The surface that this minibinder covers on its target, a bacterial cytidyltransferase-like domain-containing protein, is a short helix and the loops around it. The helix presents two acidic side chains and a run of leucines, while the loops add a valine, a methionine and exposed backbone.

Target sequence: MRTVFTNGCFEILHAGHIALLREAARRGHRLVVGLNSDESVLLLKGVGHPLQPVEARKFALESIRYVDEVVVFDEMRVTRLLLELRPNVWVKGGDYTPETLNKSEVAAAKQVGAEIVIVPKVFNVHTSDIMHKLMLTV

Starting binder, 69 residues: DELENLERVMQQLRDALGPDVADTKSDDSVAEAYKRAVPGRGVTDADVAAIARVVRRYRRLAAEQQQQQ

This is the structural model for those sequences.
């Protein structure tokens, strides 16, 4: 059984997220998604975030056919989750490079023998761009 | 860094509420005051809970630093 792990805020699911989840699922037999809690998103992105509560974001992710399990976490980083879950593959989106990955998370992934995969972007969509376009229409 | 992000959130709360409210009221009171200060922004009870937890976490870390000095 190969377990794939990916993580994010997933504030408003869009085609870029779905493409990432599909590619992550193709890398193994079971896809586990780490989901930032409301506190974690607030800490990372500041007041005004998250755009949806964790219960709604979790429900949306669990409805995606590529997702097998969603695990909520309160930390800024998935270091603890990587150490606890011991996934075979840790997938990151295409906005990352090996140099921009968080060092604590990389160390945890290496410690558990996880392959680190950076998936190229298929759709160039970001939640911030969607929010900006909505602000222009109101 | 966690402390840097906590400071950023606290500064946003000070900007919205004033330092007297943001720095002196209970974490729950600060979070509820924020909801009242930004009507129409769609601040939910979940948002209030998250803000209260961040305020509490910041104050705990600040108290720990003071105790180490």
């Amino acid at each position: 059984m190969r377990t794939v792990f990916t993580n994010g805020c997933f504030e408003i699911l869009h085609a870029g997220h779905i493409a990432l989840l599909r590619e992550a699922a193709r890398r193994g037999h079971r896809l586990v998604v780490g989901l930032n809690s409301d506190e974690s998103v607030l800490l990372l992105k500041g007041v005004g975030h998250p755009l949806q509560p964790v219960e709604a974001r979790k429900f949306a992710l669990e409805s995606i056919r590529y997702v097998d399990e969603v695990v909520v976490f309160d930390e800024m980083r998935v270091t603890r989750l990587l150490l606890e879950l011991r996934p075979n593959v840790w997938v990151k989106g295409g906005d990352y490079t090996p140099e921009t990955l968080n060092k604590s998370e990389v160390a945890a992934a290496k410690q558990v023998g996880a392959e680190i995969v950076i998936v190229p972007k298929v759709f160039n969509v970001h939640t911030s761009d969607i929010m900006h376009k909505l602000m222009l229409t109101v | 860094d966690e402390l840097e992000n906590l400071e950023r959130v606290m500064q946003q709360l000070r900007d919205a509420l004033g330092p007297d409210v943001a720095d002196t009221k209970s974490d729950d009171s600060v979070a509820e005051a924020y909801k009242r200060a930004v009507p129409g922004r769609g601040v939910t009870d979940a948002d209030v809970a998250a803000i209260a937890r961040v305020v509490r976490r910041y104050r705990r870390l600040a108290a720990e630093q003071q105790q180490q000095q």

All structures and binding outcomes here come from computation rather than experiment.

At the start, binder helix 1 lies across target L42, L43, L44, V47 and M76, with N5, R8 and Q12 hydrogen bonding to the target's backbone. Y34 in helix 3 also meets target V47, and helix 4 covers target D38, E39 and L42. Each trial mutates the reference, the best design so far, and is compared with it.

The first trial pairs P19→A with R53→K, and predicted affinity is higher. Position 19, in helix 2, has no lasting contact with the target as either residue, and the lysine in helix 4 rests against target E39 as the arginine did. The contacts leave the gain unexplained. Alanine may suit the helix better than proline, but neither mutation is tested alone. Both enter the reference.

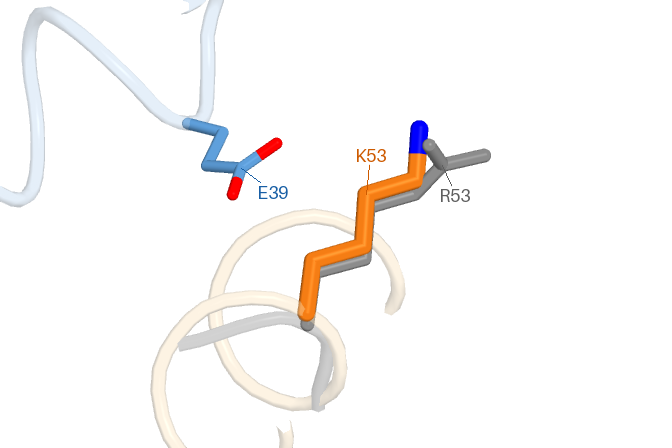
R53→K beside target E39, with the old side chain in gray, the new one in orange and target residues in blue. Dashes in these pictures mark polar contacts in a single prediction; the text follows the consensus of the predictions, so the two can differ.

With R8→K and Y34→R, the design comes out far behind in the prediction. In the reference, R8 hydrogen bonds to the backbone of target L43 and L44, and Y34 lies against target V47. The variant cannot be placed on the target with confidence. Lysine offers fewer hydrogen-bond donors than arginine, and a charged side chain is a poor substitute for a ring beside valine, so either change could contribute.

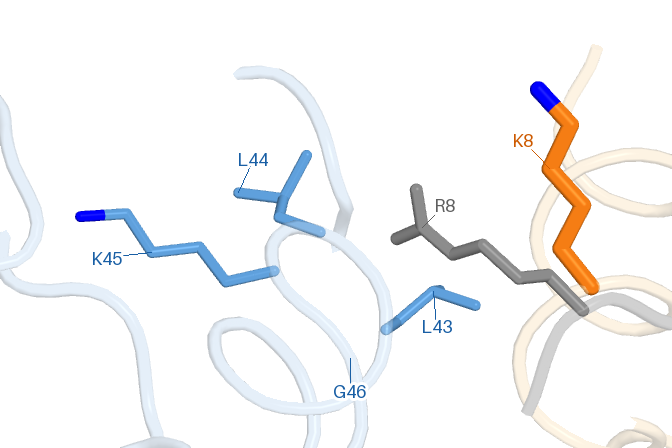
R8→K with target L43, L44, K45 and G46.

R8→F together with K53→E is expected to reduce affinity sharply. Again no reliable binding arrangement emerges. The phenylalanine side chain cannot donate the hydrogen bonds that R8 makes, and glutamate at binder position 53 would set a negative charge beside target E39. Both are plausible costs.

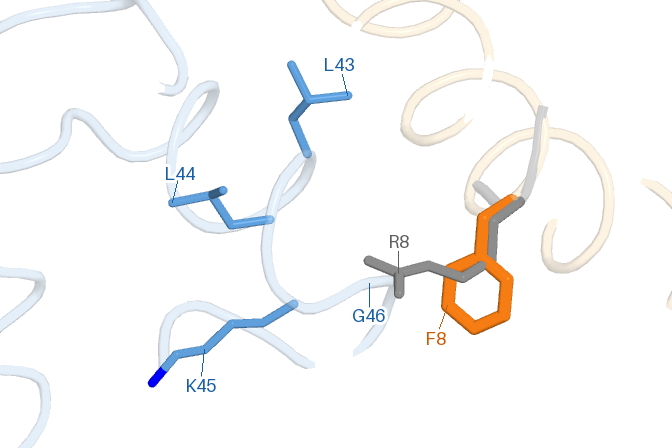
R8→F, laid onto the earlier design's pose, with target L43, L44, K45 and G46.

For A46→G alone, in helix 4, predicted affinity is lower. The alanine grazes target D38 and P53, whereas glycine keeps only the faint contact with D38. Binder A50 picks up target E39, but this apparently does not make up for losing a methyl group and perhaps loosening the helix.

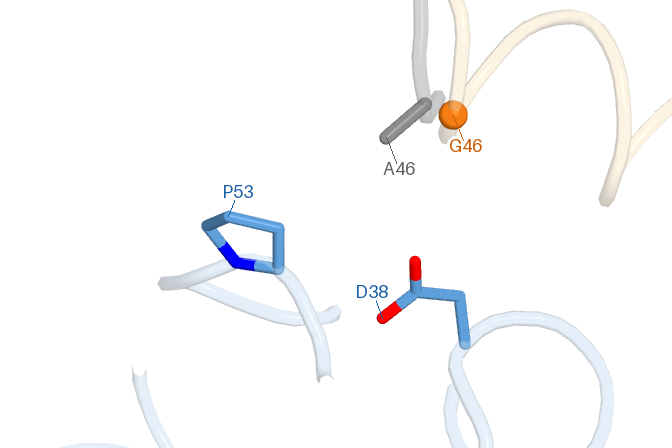
A46→G with target D38 and P53.

V9→F, in helix 1, also comes out behind in the prediction. The valine lightly touches target L42, G46 and V47, and the phenylalanine settles against V47. New contacts form elsewhere, from binder E2, V54 and R57 to target L43, E39 and D74 respectively, but R8 loses its hydrogen bond to target L44. The ring seems to shift the binder, and the added contacts do not amount to a better fit.

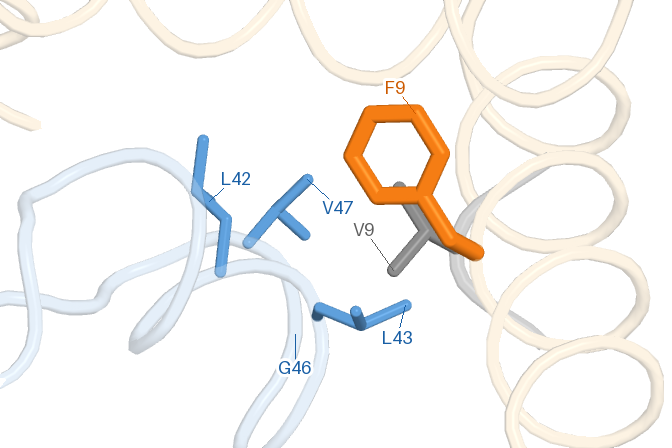
V9→F with target L42, L43, G46 and V47.

Combining E2→S and L6→V in helix 1 makes predicted affinity much lower. Glutamate lies along target M76, which the shorter serine hardly reaches. Valine keeps the leucine's contact with target L43, and binder V54 joins it there. The weakened M76 contact may matter, as may valine's poor preference for helices, but the trial cannot separate them.

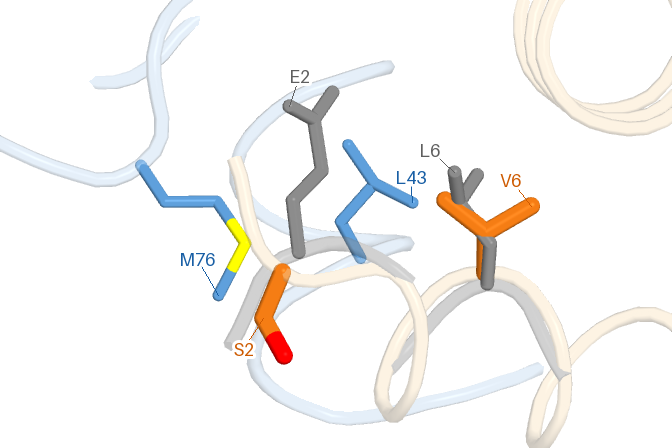
E2→S and L6→V with target L43 and M76.

The pair R8→K and Q12→K is expected to reduce affinity. Lysine at position 8 makes no persistent contact, so the hydrogen bonds to target L43 and L44 disappear. Lysine at 12 still leans on target V47 but lacks the glutamine's hydrogen bond to its backbone. Positive charge alone evidently does not reproduce these bonds. The milder loss also suggests that Y34→R contributed when it accompanied R8→K.

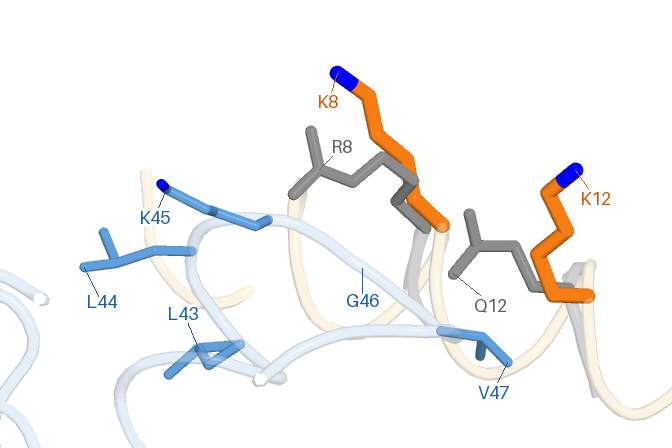
Q12→K and R8→K with target L43, L44, K45, G46 and V47.

E2→L with Q12→N leaves the design behind the reference in the prediction. Leucine keeps the contact with target M76, asparagine both touches target V47 and hydrogen bonds to its backbone, and binder V54 gains target L43. With so much preserved, the contacts do not account for the loss.

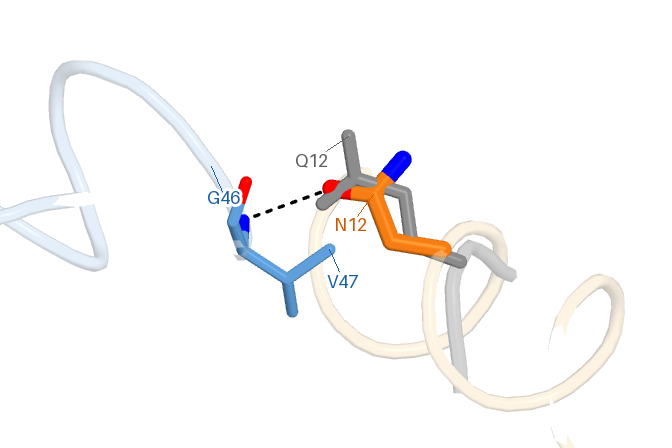
Q12→N with target G46 and V47.

When A50→G is combined with K53→R, predicted affinity is far lower. In the reference, these helix 4 residues sit against target D38 and E39 respectively; the variant has no dependable placement. Since the starting design accommodates arginine at 53, suspicion falls on the glycine, which removes the methyl group facing D38 and makes the helix more flexible.

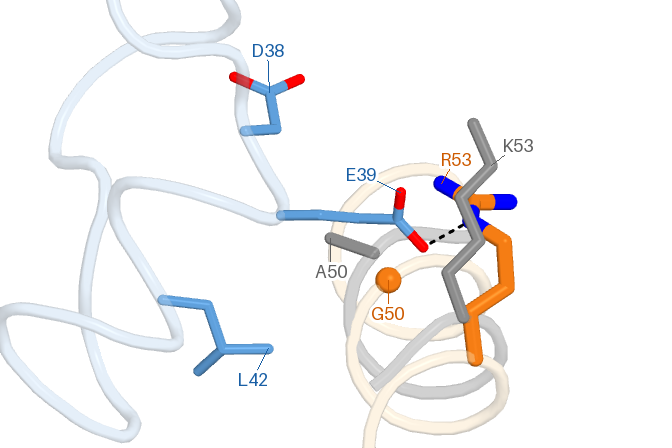
A50→G and K53→R with target D38, E39 and L42.

Y34→L and A46→V together are expected to reduce affinity greatly. Leucine only brushes target V47, where tyrosine makes firm contact. Valine presses against target P53 more fully than alanine, but no longer grazes D38. The loss may reflect thinner cover over V47, a branched side chain fitting poorly in helix 4, or both.

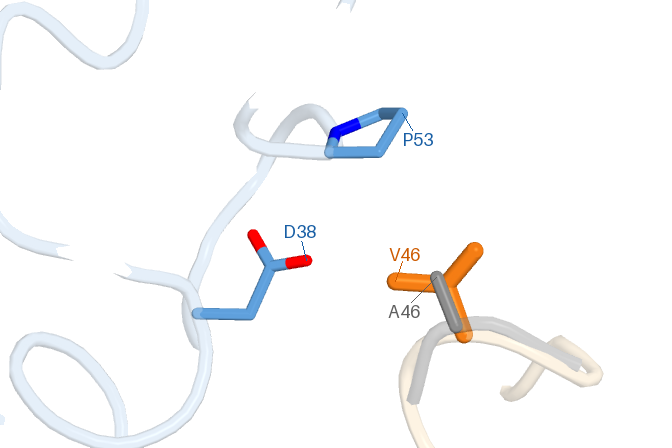
A46→V with target D38 and P53.

The next trial, A31→G with R57→L, comes out ahead in the prediction. Position 31, in helix 3, stays clear of the target. Leucine at 57, in helix 4, gives up the arginine's salt bridge to target E39 and makes no regular contact of its own. However, binder K53 now forms a salt bridge to E39, A50 touches that glutamate too, and L13 reaches target V47. The gain may come from this resettling, though neither mutation can be credited alone. Both are carried forward.

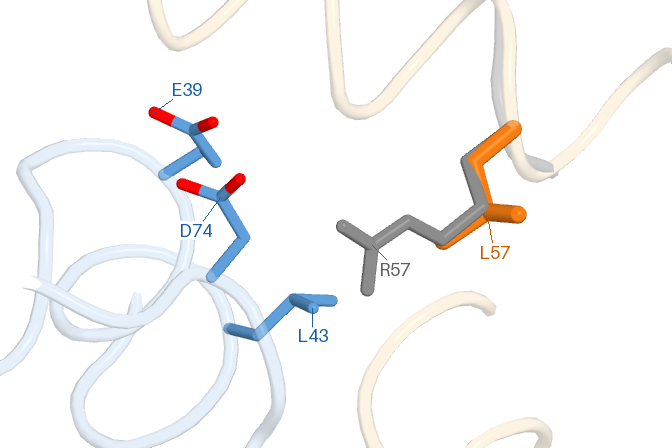
R57→L with target E39, L43 and D74.

L6→A, by itself, is expected to enhance affinity. The leucine lies against target L43, which alanine scarcely touches, and binder L57 now makes contact with L43 instead. Trimming helix 1 appears to let helix 4 approach the same target leucine, so a smaller side chain can improve the modelled fit. This variant becomes the reference.

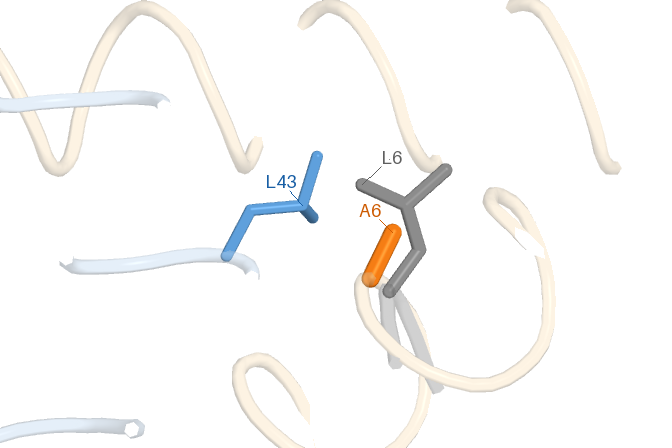
L6→A with target L43.

For V54→F with L57→R, predicted affinity is lower. The valine touches target E39 and L42, whereas the ring touches L42 and L43. Arginine keeps contact with L43, restores its salt bridge to E39 and hydrogen bonds to the backbone of target D74, while binder V9 also reaches L43. Against this, binder Q12, Y34 and A50 lose their contacts with target G46, V47 and E39 respectively. The two larger side chains may tilt the binder away from the V47 loop.

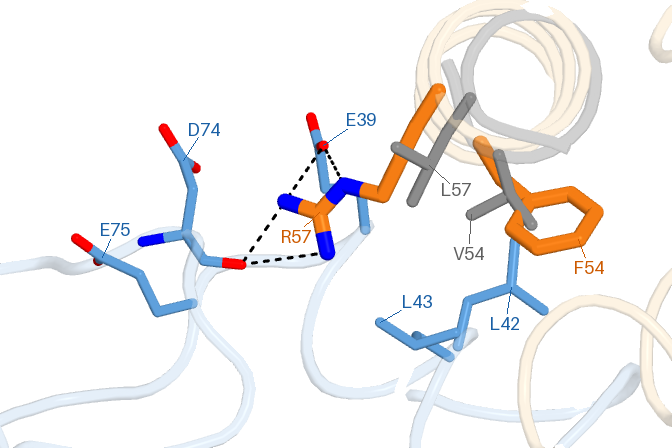
V54→F and L57→R with target E39, L42, L43, D74 and E75.

I51→A and L57→P put the design far behind in the prediction. Alanine retains just a trace of the isoleucine's contact with target L42, and proline loses target L43. Binder E2 gains L43 and Y34 gains contact and a backbone hydrogen bond with target G48, while Q12 loses target G46. Uncovering two leucines is probably costly, and proline may also distort helix 4.

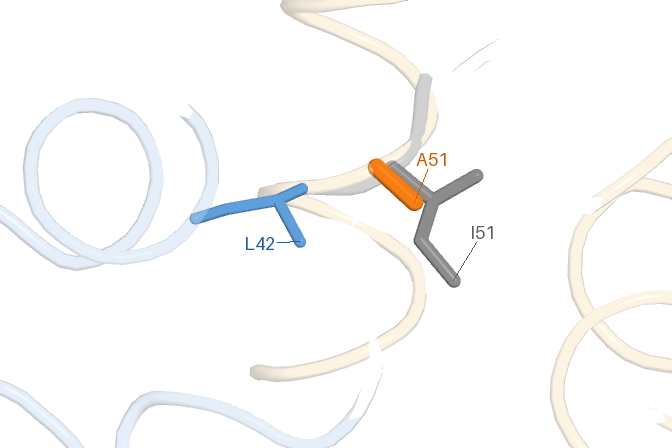
I51→A with target L42.

The single mutation L57→E is expected to reduce affinity. Leucine's contact with target L43 disappears, and glutamate finds no stable partner. This supports a role for nonpolar contact at 57, although repulsion from nearby target E39 could also contribute.

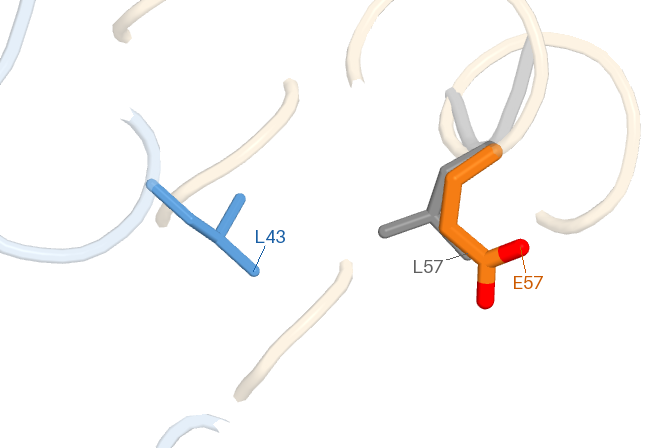
L57→E with target L43.

With A46→L, predicted affinity is lower. Leucine makes fuller contact with target P53 but drops the alanine's light touch on D38, much as valine does. Since glycine also falls behind, this position appears to favor a side chain that is small but still present.

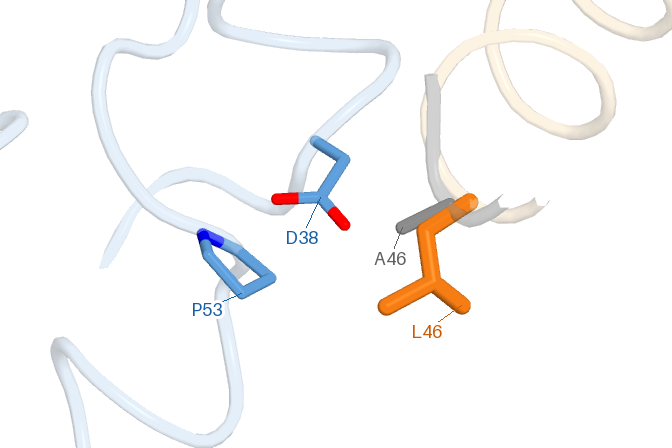
A46→L with target D38 and P53.

A6→R with Q12→W comes out far behind in the prediction. The reference has alanine just reaching target L43, and glutamine fitted against target G46 and V47 with a hydrogen bond to the V47 backbone. The variant yields no trustworthy complex. Arginine may crowd the space that alanine opened, and tryptophan replaces a slender amide with a bulky ring.

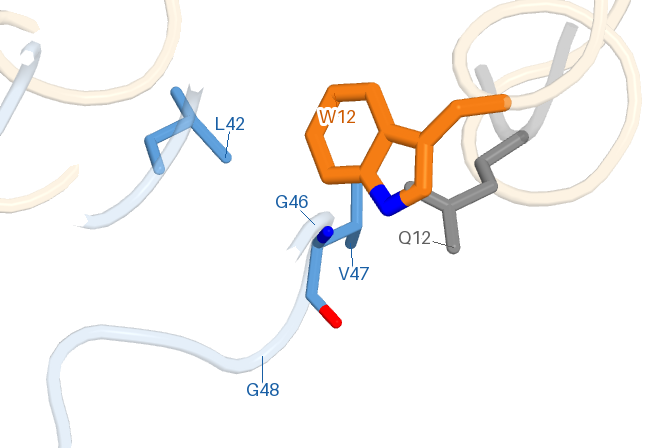
Q12→W, laid onto the earlier design's pose, with target L42, G46, V47 and G48.

For E2→I with V9→L, predicted affinity is much lower. E2 and V9 meet target M76 and L42 respectively in the reference, but the variant's position is too uncertain to assign contacts. Leucine may be too large at 9, as phenylalanine seems to be, though the isoleucine could share responsibility.

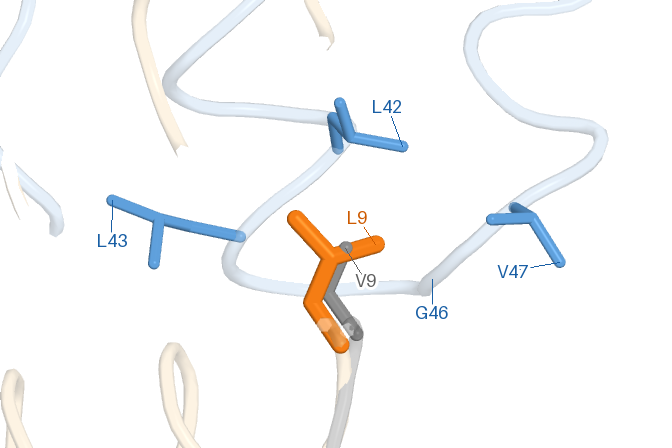
V9→L with target L42, L43, G46 and V47.

The best design overall is the reference established by L6→A, which also carries P19→A, A31→G, R53→K and R57→L. Its interface is modelled with confidence, and its predicted affinity is far higher than that of the starting binder.

Final binder: DELENAERVMQQLRDALGADVADTKSDDSVGEAYKRAVPGRGVTDADVAAIAKVVRLYRRLAAEQQQQQ

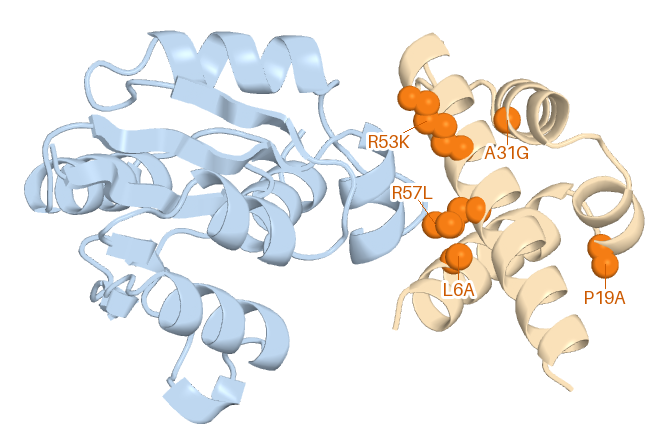
The final complex, with the target in pale blue, the binder in pale orange and side chains that differ from the start as orange spheres.

On this target, the predictions favor closely fitted nonpolar cover with a few well-placed polar groups. Binder V9, I51 and V54 cover target L42, and L57 meets target L43 when position 6 is a small alanine. Binder Y34, L13 and Q12 surround target V47, and the length of E2 reaches target M76. The amides of binder N5 and Q12 bond to the backbone of target L43 and V47. Replacing binder R8 never helps, though it is always changed alongside another residue and is not among the final contacts. At the acidic end, the favored binder residues are alanines at 46 and 50 near target D38, and lysine at 53 to pair with target E39.

The predictions argue against extra bulk at binder positions 6, 9, 46 and 54, glycine or proline on the contact face of helix 4, acidic residues near target E39, and shrinking Y34 or I51. Several of these cautions rest on paired mutations and are correspondingly less certain. Throughout, a new contact is worth having only if the rest of the modelled interface still fits.